# Reshaping an antibody's interface with an FKBP-type isomerase

The surface this antibody covers has two parts: a helix displaying aromatic and aliphatic side chains, and neighbouring loops that offer exposed backbone and mixed charges. It belongs to an FKBP-type peptidyl-prolyl cis-trans isomerase from Flavicella, and the binder is an Fv fragment. Every structure and binding change here is a computational prediction, not an observation.

Target: MRVSIFFLCFVFLYSCKDLEPRKPVNLPKKSELQQSIELNKQLFGYEQELIEQYIKLDTLYSYTNSHKGFWYSYIHKKEKGVTPVKGNTVTFEQEILALDGTVLYDKDRIGQRKYVVDKEHITKGLKEGIKLMKVGEEMKFIFSSFVAFRMNGDNEGIIRENEPVICKLKLIEINNN

Starting binder: VH: EVKLLESGPGLVAPSESLSITCTISGFSFDLAYISWIRQPPGKGLEWLGVILPFNLKFFNSLFKSRLSITRDNSKSQVFLEMDSLQTDDTAMYYCAKTTIQGTLDYWGQGTSVTVSS VL: EIVMTQSPKFMSTSIGDRVNITCKATQNVKKYLTWYQQKPGQSPQALIFLASNRATGVPARFTGSGSGTDFTLTINNVKSEDLADYFCLQSKDYPFTFGSGTKLEIK

The predicted pose of the binder on its target:
Amino acid sequence: MRVSIFFLCFVFLYSCKDLEPRKPVNLPKKSELQQSIELNKQLFGYEQELIEQYIKLDTLYSYTNSHKGFWYSYIHKKEKGVTPVKGNTVTFEQEILALDGTVLYDKDRIGQRKYVVDKEHITKGLKEGIKLMKVGEEMKFIFSSFVAFRMNGDNEGIIRENEPVICKLKLIEINNN
Amino acid sequence: EVKLLESGPGLVAPSESLSITCTISGFSFDLAYISWIRQPPGKGLEWLGVILPFNLKFFNSLFKSRLSITRDNSKSQVFLEMDSLQTDDTAMYYCAKTTIQGTLDYWGQGTSVTVSS
Amino acid sequence: EIVMTQSPKFMSTSIGDRVNITCKATQNVKKYLTWYQQKPGQSPQALIFLASNRATGVPARFTGSGSGTDFTLTINNVKSEDLADYFCLQSKDYPFTFGSGTKLEIK
């Protein structure tokens, strides 16, 4: 343990610090923090424009802005029923698409998912979106990247960094616990 | 169906500029990514650049200083311009529809450009 | 920028053989790699996207494998119509970069 920690610290300290160039003469106009803040604003604005253009083009659906980083519409709506609350175990199916219509994950690849509402880790978009659904409903969500897979994308490397996604969700079951 | 068609000048003199038009049909152009690729005779493929929605663009660094890519959504057209042509810019030039994951899934037939006196 | 090293440059093979073409990336490209086939006198066409998914209409004898930095296109039971140039393209980061290509000849 000490040798492993020393080896990592030694490699990190000597490799990074000794190999870093001296400060360049042409320093950036803005601090690294200010550049990061401005980059995040640009990415958010561009992503919003893409989503709004997608919604404008998708005339088969009427979208509601949740104001929580996602928009939604109903594929199949139920007039009556209950929605999930904290502690419920939900079973759902999903399909994930890119904004250009490319299927990134179909239902067969994902399979059915179980999730204990507000008790397990899930993307922020799904956490809030599932709470809108009644059993048997199918909904079409557009999640901004900030409530989906964010700047790292998914673990398998199919959903890109900062990629908004379309998610078709079917709520199959709500179980009380 | 998805179609892309390049239209270019064919023959260009050295030091002059190249302008190629890609005309597109059969898909939602406003959200599309369009790449430009070239292939010198008997050689491999060179990715030149891409244009995304709302005029976001990325270029191959070797060509960035003399390359321009623009789009006109009302005409479903993308334009490639390249300045200061030399004989080694002789190639087949392609436009291609590009998925968000970066696959060039539909290609035009290409247009041949020869740079010669 | 990410350099793609493709091998072999040339391959001569017989009908019915199994062929492997490799691409190696200088950086981790996850699964953002596409294999293209270019038959003589034609535009390139996508064969395998996202490292392992066959494009529509591509025969099952074409398979793609790998992730990260090492990728392989395998052609099982080579047929005469497989005479073509083959290219990989990484699309993890801009600029996108092609491998140098593999010319497959049929004896």

Numbering is sequential along each chain. H: and L: mark the binder's heavy and light chains, and unprefixed residues belong to the target. Each candidate is made from, and compared with, the best design so far, called the working design.

## H:I100A

H:Ile100, in CDR-H3, rests against Leu99 and Asp100, and its backbone hydrogen-bonds to Asp100. This replacement is likely a setback for binding. Alanine keeps the hydrogen bond but loses the packing, and the pose shifts. A methyl group seems too small here.

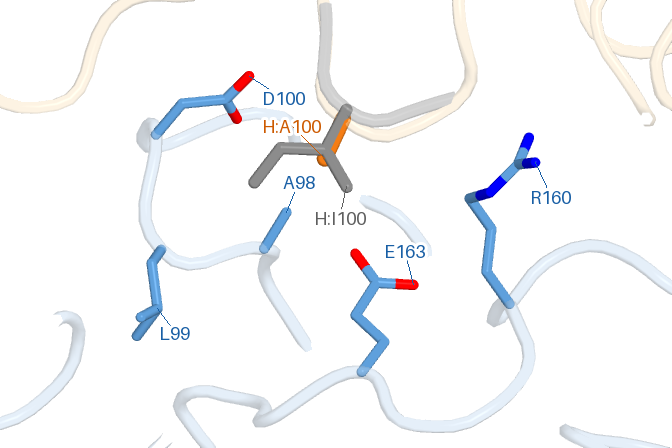
H:I100A beside Leu99 and Asp100, with the old side chain gray, the new one orange and target residues blue. Here and below, any dashes link polar atoms that lie close in one sampled model; the text counts only contacts that most of the models share.

## H:L52Q, H:P53I, H:T99H and H:I100V

In CDR-H2, H:Leu52 grazes Tyr46, while H:Pro53 meets Leu50 and makes a backbone hydrogen bond to Tyr46. H:Thr99 brushes Asp100 and Thr102, next to H:Ile100. The prediction for this set is strongly affinity-reducing. No reliable pose emerges, and no single replacement can be blamed.

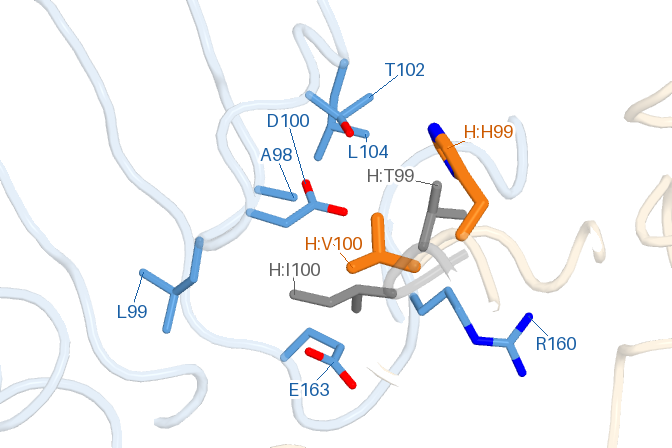
H:I100V and H:T99H near Leu99, Asp100 and Thr102.

## H:P53G

Here only the proline facing Tyr46 and Leu50 changes. The binder ends up binding far worse in the model, with no dependable pose. Glycine removes both a nonpolar ring and a backbone constraint, so it may loosen the loop's fit against the helix.

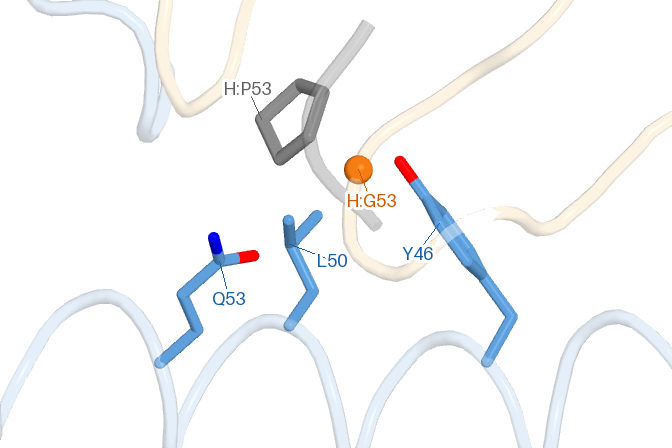
H:P53G with Tyr46, Leu50 and Gln53.

## L:Y32N

L:Tyr32, in CDR-L1, lies against Gly157, Ile158 and Arg160 and hydrogen-bonds to the backbone along that stretch. Predicted affinity is about maintained. Asparagine keeps only the bond to Gly157, and the pose shifts. The contacts don't explain why losing so much costs so little. The tyrosine stays.

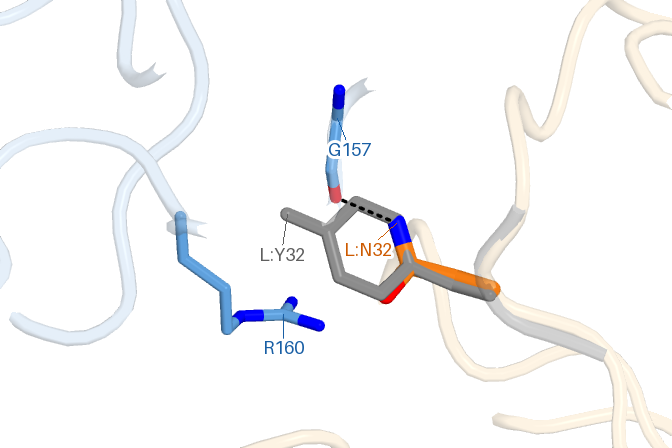
L:Y32N near Gly157 and Arg160, with the old binder laid onto the new pose.

## L:N53R

L:Asn53, in CDR-L2, has no consistent contact with the target. Introduced into this binder, arginine is a predicted improvement. It lies against Leu104 and hydrogen-bonds to the backbone of Val103 and Leu104. That extra reach apparently outweighs the like charge of nearby Arg109. This candidate becomes the working design.

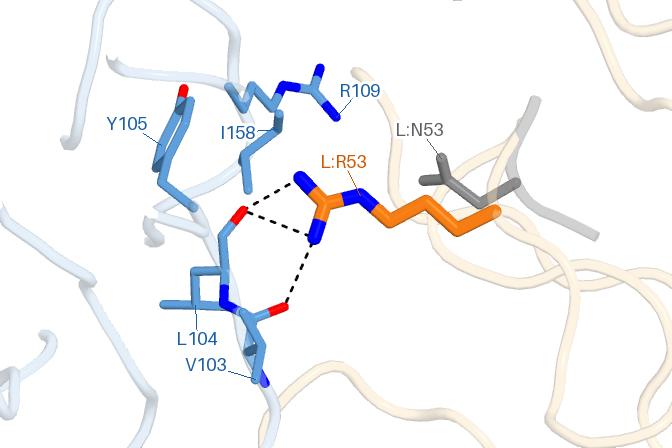
L:N53R with Val103, Leu104 and Arg109.

## H:D30E, H:P53R, H:T99S and H:I100V

H:Asp30 hydrogen-bonds to Gln53 on the helix, where H:Pro53 also sits. H:Thr99 and H:Ile100 face the loop around Asp100. Computed affinity decreases sharply, and the pose is uncertain. Losing the proline is a plausible cause, though the other replacements may contribute.

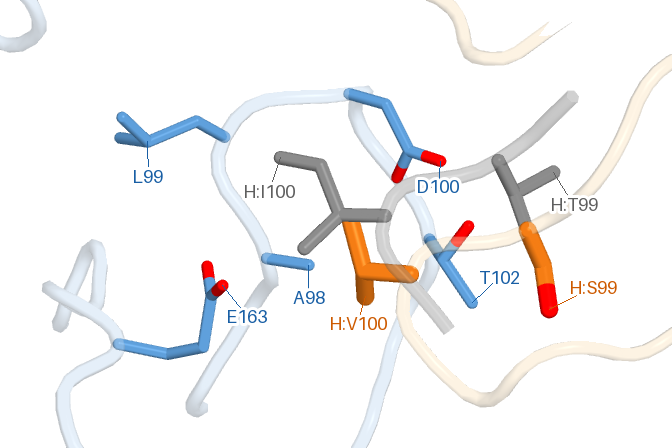
H:I100V and H:T99S near Leu99, Asp100 and Thr102.

## H:Q101N

H:Gln101, in CDR-H3, leans on Leu104 and hydrogen-bonds to Glu163. Asparagine is likely a major setback for binding. It offers the same amide on a chain one carbon shorter and only skims both residues, suggesting that reach matters.

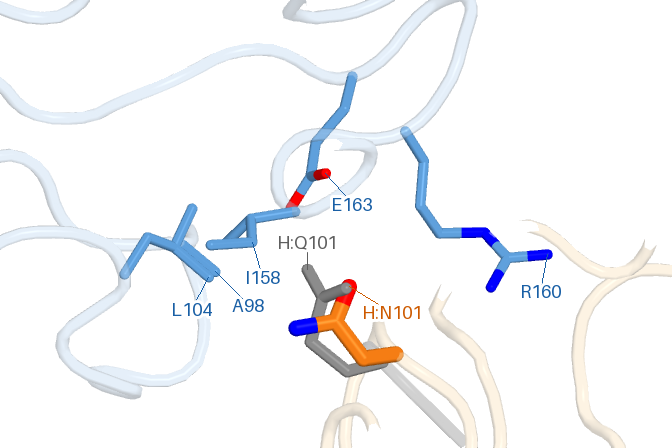
H:Q101N among Leu104, Ile158, Arg160 and Glu163.

## H:P53Y, H:F54Y, H:I100H and L:R53W

H:Pro53 and H:Phe54 sit on the helix, the latter against Tyr46, Glu49 and Leu50. H:Ile100 meets Leu99 and Asp100, and L:Arg53 binds the backbone of Val103 and Leu104. Together, the replacements come out as strongly affinity-reducing in the model.

In a shifted pose, H:Tyr53 and H:His100 find new packing, but H:Tyr54 only grazes Gln53 and L:Trp53 has no stable contact. The lost contacts probably outweigh the new ones.

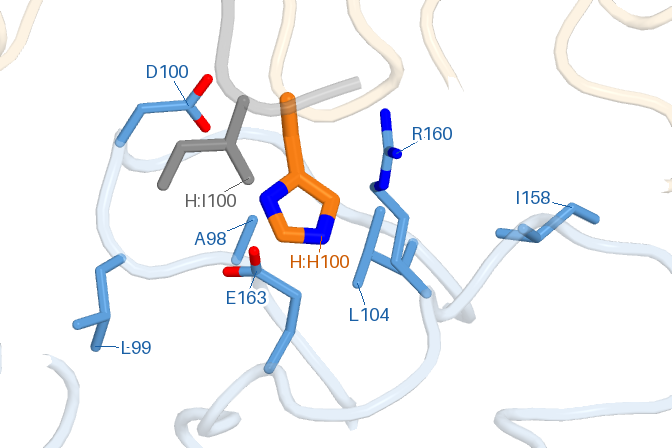
H:I100H with Ala98, Asp100, Leu104 and Glu163.

## H:Q101W

The glutamine bridging Leu104 and Glu163 becomes a large aromatic. The binder is expected to bind worse. Tryptophan contacts Thr102, Leu104, Ile158 and Arg160, but the Glu163 bond disappears, and H:Ile100 loses its hold on Leu99 and Asp100. The rigid ring seems to fit at its neighbour's expense.

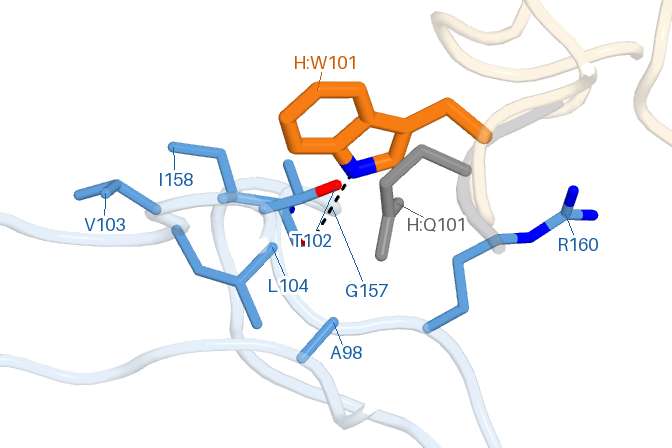
H:Q101W among Thr102, Leu104, Ile158 and Arg160.

## H:T99E

H:Thr99 makes only glancing contact with Asp100 and Thr102. Predicted affinity worsens greatly. Glutamate makes no firmer contact, and the pose shifts. Repulsion from Asp100 is possible, but the contacts alone don't account for so large a drop.

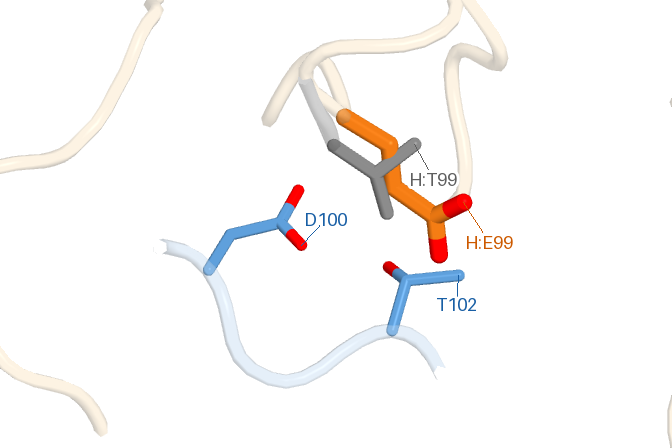
H:T99E beside Asp100 and Thr102.

## H:L52F, H:T99S, H:I100L and L:D93S

H:Leu52 skims Tyr46, H:Thr99 and H:Ile100 adjoin Asp100, and L:Asp93 in CDR-L3 sits near the like-charged Glu161. Introduced together, these replacements are a large predicted setback.

The pose shifts, with H:Phe52 against Tyr46, H:Leu100 reaching Ala98 and L:Ser93 touching Phe12. L:Lys30 forms a salt bridge with Glu161. These seemingly helpful contacts leave the result unexplained.

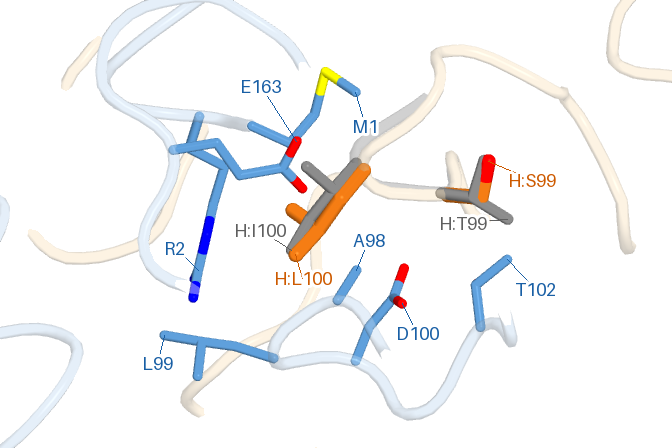
H:I100L and H:T99S near Ala98, Leu99 and Asp100, with the old binder laid onto the new pose.

## L:L50P

L:Leu50, in CDR-L2, lightly touches Leu104 and Ile158. Modelled affinity decreases relative to the working design. Proline settles against Ile158, but the pose moves, perhaps because its ring restricts the backbone of this loop.

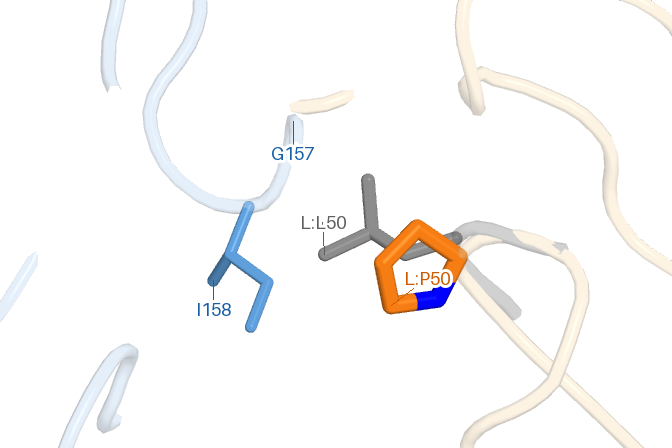
L:L50P near Gly157 and Ile158, with the old binder laid onto the new pose.

## H:P53L

The proline beside Tyr46 and Leu50 becomes another nonpolar residue. This is likely a step back for binding. Leucine and nearby binder residues gather on Tyr46, but the Leu50 contact and backbone hydrogen bond vanish, as does H:Asp30's bond to Gln53. Proline's shape appears to matter beyond its hydrophobicity.

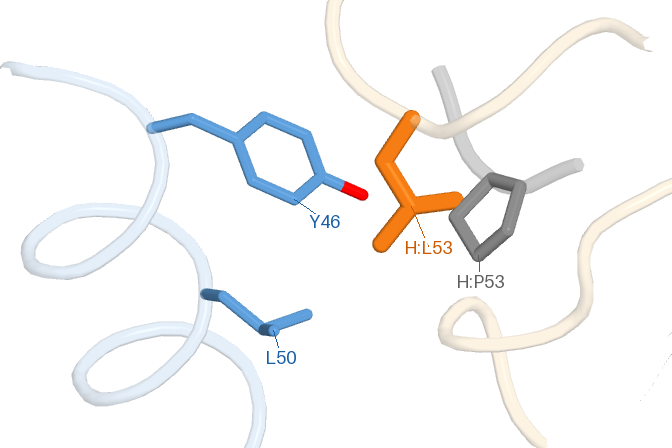
H:P53L with Tyr46 and Leu50.

## L:D93S

This time L:Asp93, the acid near Glu161, changes alone. The model rates the replacement as affinity-enhancing. Serine only brushes Arg160, but L:Lys30 gains a salt bridge with Glu161, and H:Gln101 bonds to the Ile158 backbone. Relief of charge repulsion is the likely reason, a benefit the earlier combination may have masked. The serine joins the working design.

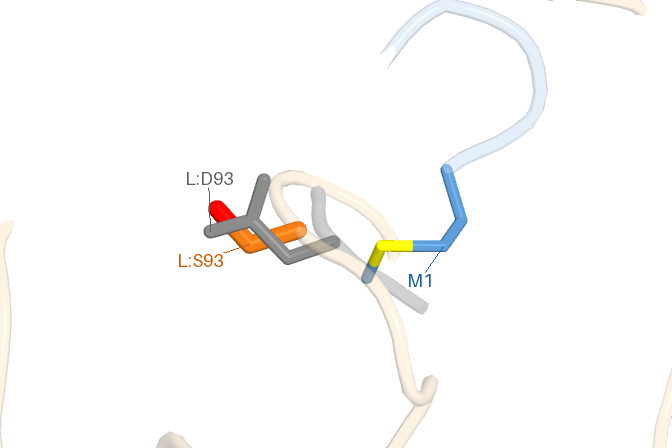
L:D93S with the target's Met1.

## H:L52W, H:P53V, H:F58A and L:K31T

H:Leu52 and H:Pro53 face Tyr46, while H:Phe58 has no lasting contact. L:Lys31 pairs with Glu156 and rests on Ile158. The binder ends up with far weaker predicted binding and no trustworthy pose. Losing the proline or the lysine's salt bridge could each contribute.

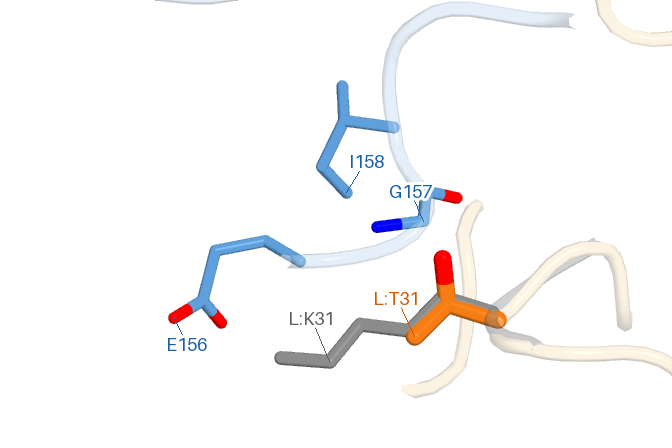
L:K31T near Glu156, Gly157 and Ile158, with the variant laid onto the earlier design's pose.

## H:I100L, H:Q101R, L:K31R and L:P95L

H:Ile100 now contacts Ala98, Leu99, Asp100 and Glu163. H:Gln101 touches Leu104 and bonds to Ile158, Arg160 and Glu163. L:Lys31 meets Glu156 and Ile158, and L:Pro95 has no regular partner. Predicted affinity improves, and all four replacements are carried forward.

H:Arg101 keeps the Leu104 packing and backbone bonds and forms a salt bridge with Glu163, despite lying near Arg160. Its long, flexible chain plausibly suits a site where asparagine seems short and tryptophan bulky. H:Leu100 adds a backbone bond to Arg160, L:Leu95 reaches Glu32, and L:Arg31 keeps Ile158 but not Glu156.

The pose shifts, bringing H:Leu56 onto Leu39, Gln42 and Leu43, while H:Asp30, H:Pro53 and L:Lys30 each lose a polar contact. No single replacement can take the credit.

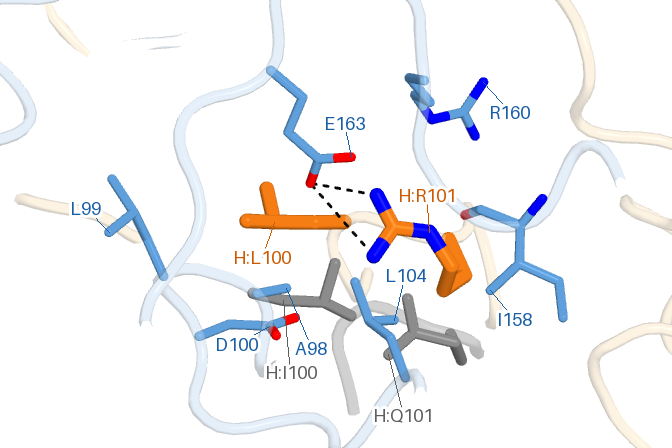
H:I100L and H:Q101R with Asp100, Leu104, Arg160 and Glu163.

## What this target wants

The best design combines L:N53R, L:D93S, H:I100L, H:Q101R, L:K31R and L:P95L. It has a confidently modelled interface and is predicted to bind far better than the start.

Its sequence: VH: EVKLLESGPGLVAPSESLSITCTISGFSFDLAYISWIRQPPGKGLEWLGVILPFNLKFFNSLFKSRLSITRDNSKSQVFLEMDSLQTDDTAMYYCAKTTLRGTLDYWGQGTSVTVSS VL: EIVMTQSPKFMSTSIGDRVNITCKATQNVKRYLTWYQQKPGQSPQALIFLASRRATGVPARFTGSGSGTDFTLTINNVKSEDLADYFCLQSKSYLFTFGSGTKLEIK

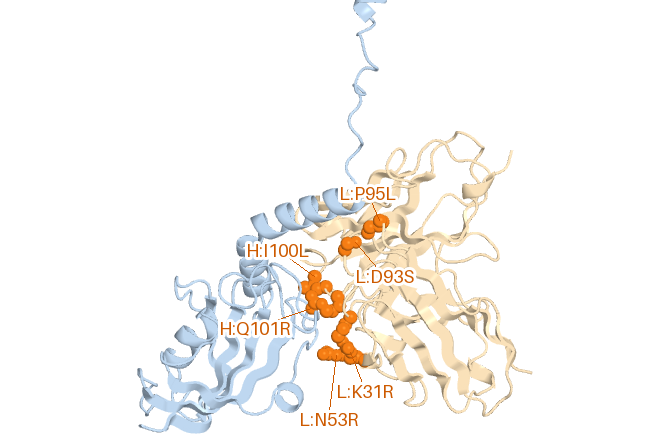
The whole complex, with the target pale blue, the binder pale orange and side chains that differ from the start as orange spheres.

Along the helix, the predictions favor nonpolar cover from H:Leu31, H:Pro53, H:Phe54 and H:Leu56. The proline is especially worth keeping, since every candidate that replaces it fares worse.

At the loops, they favor a sizeable aliphatic residue at H:100 and a long, flexible hydrogen-bond donor at H:101 that reaches Glu163. They also favor arginine at L:53, reaching the backbone of Val103 and Leu104, and neutral serine at L:93. L:Tyr32 touches much of the adjoining loop but tolerates asparagine.

The predictions argue against shortening H:100 or H:101, putting tryptophan at H:101 or proline at L:50, and placing acids at H:99 or L:93, near the target's own Asp100 and Glu161.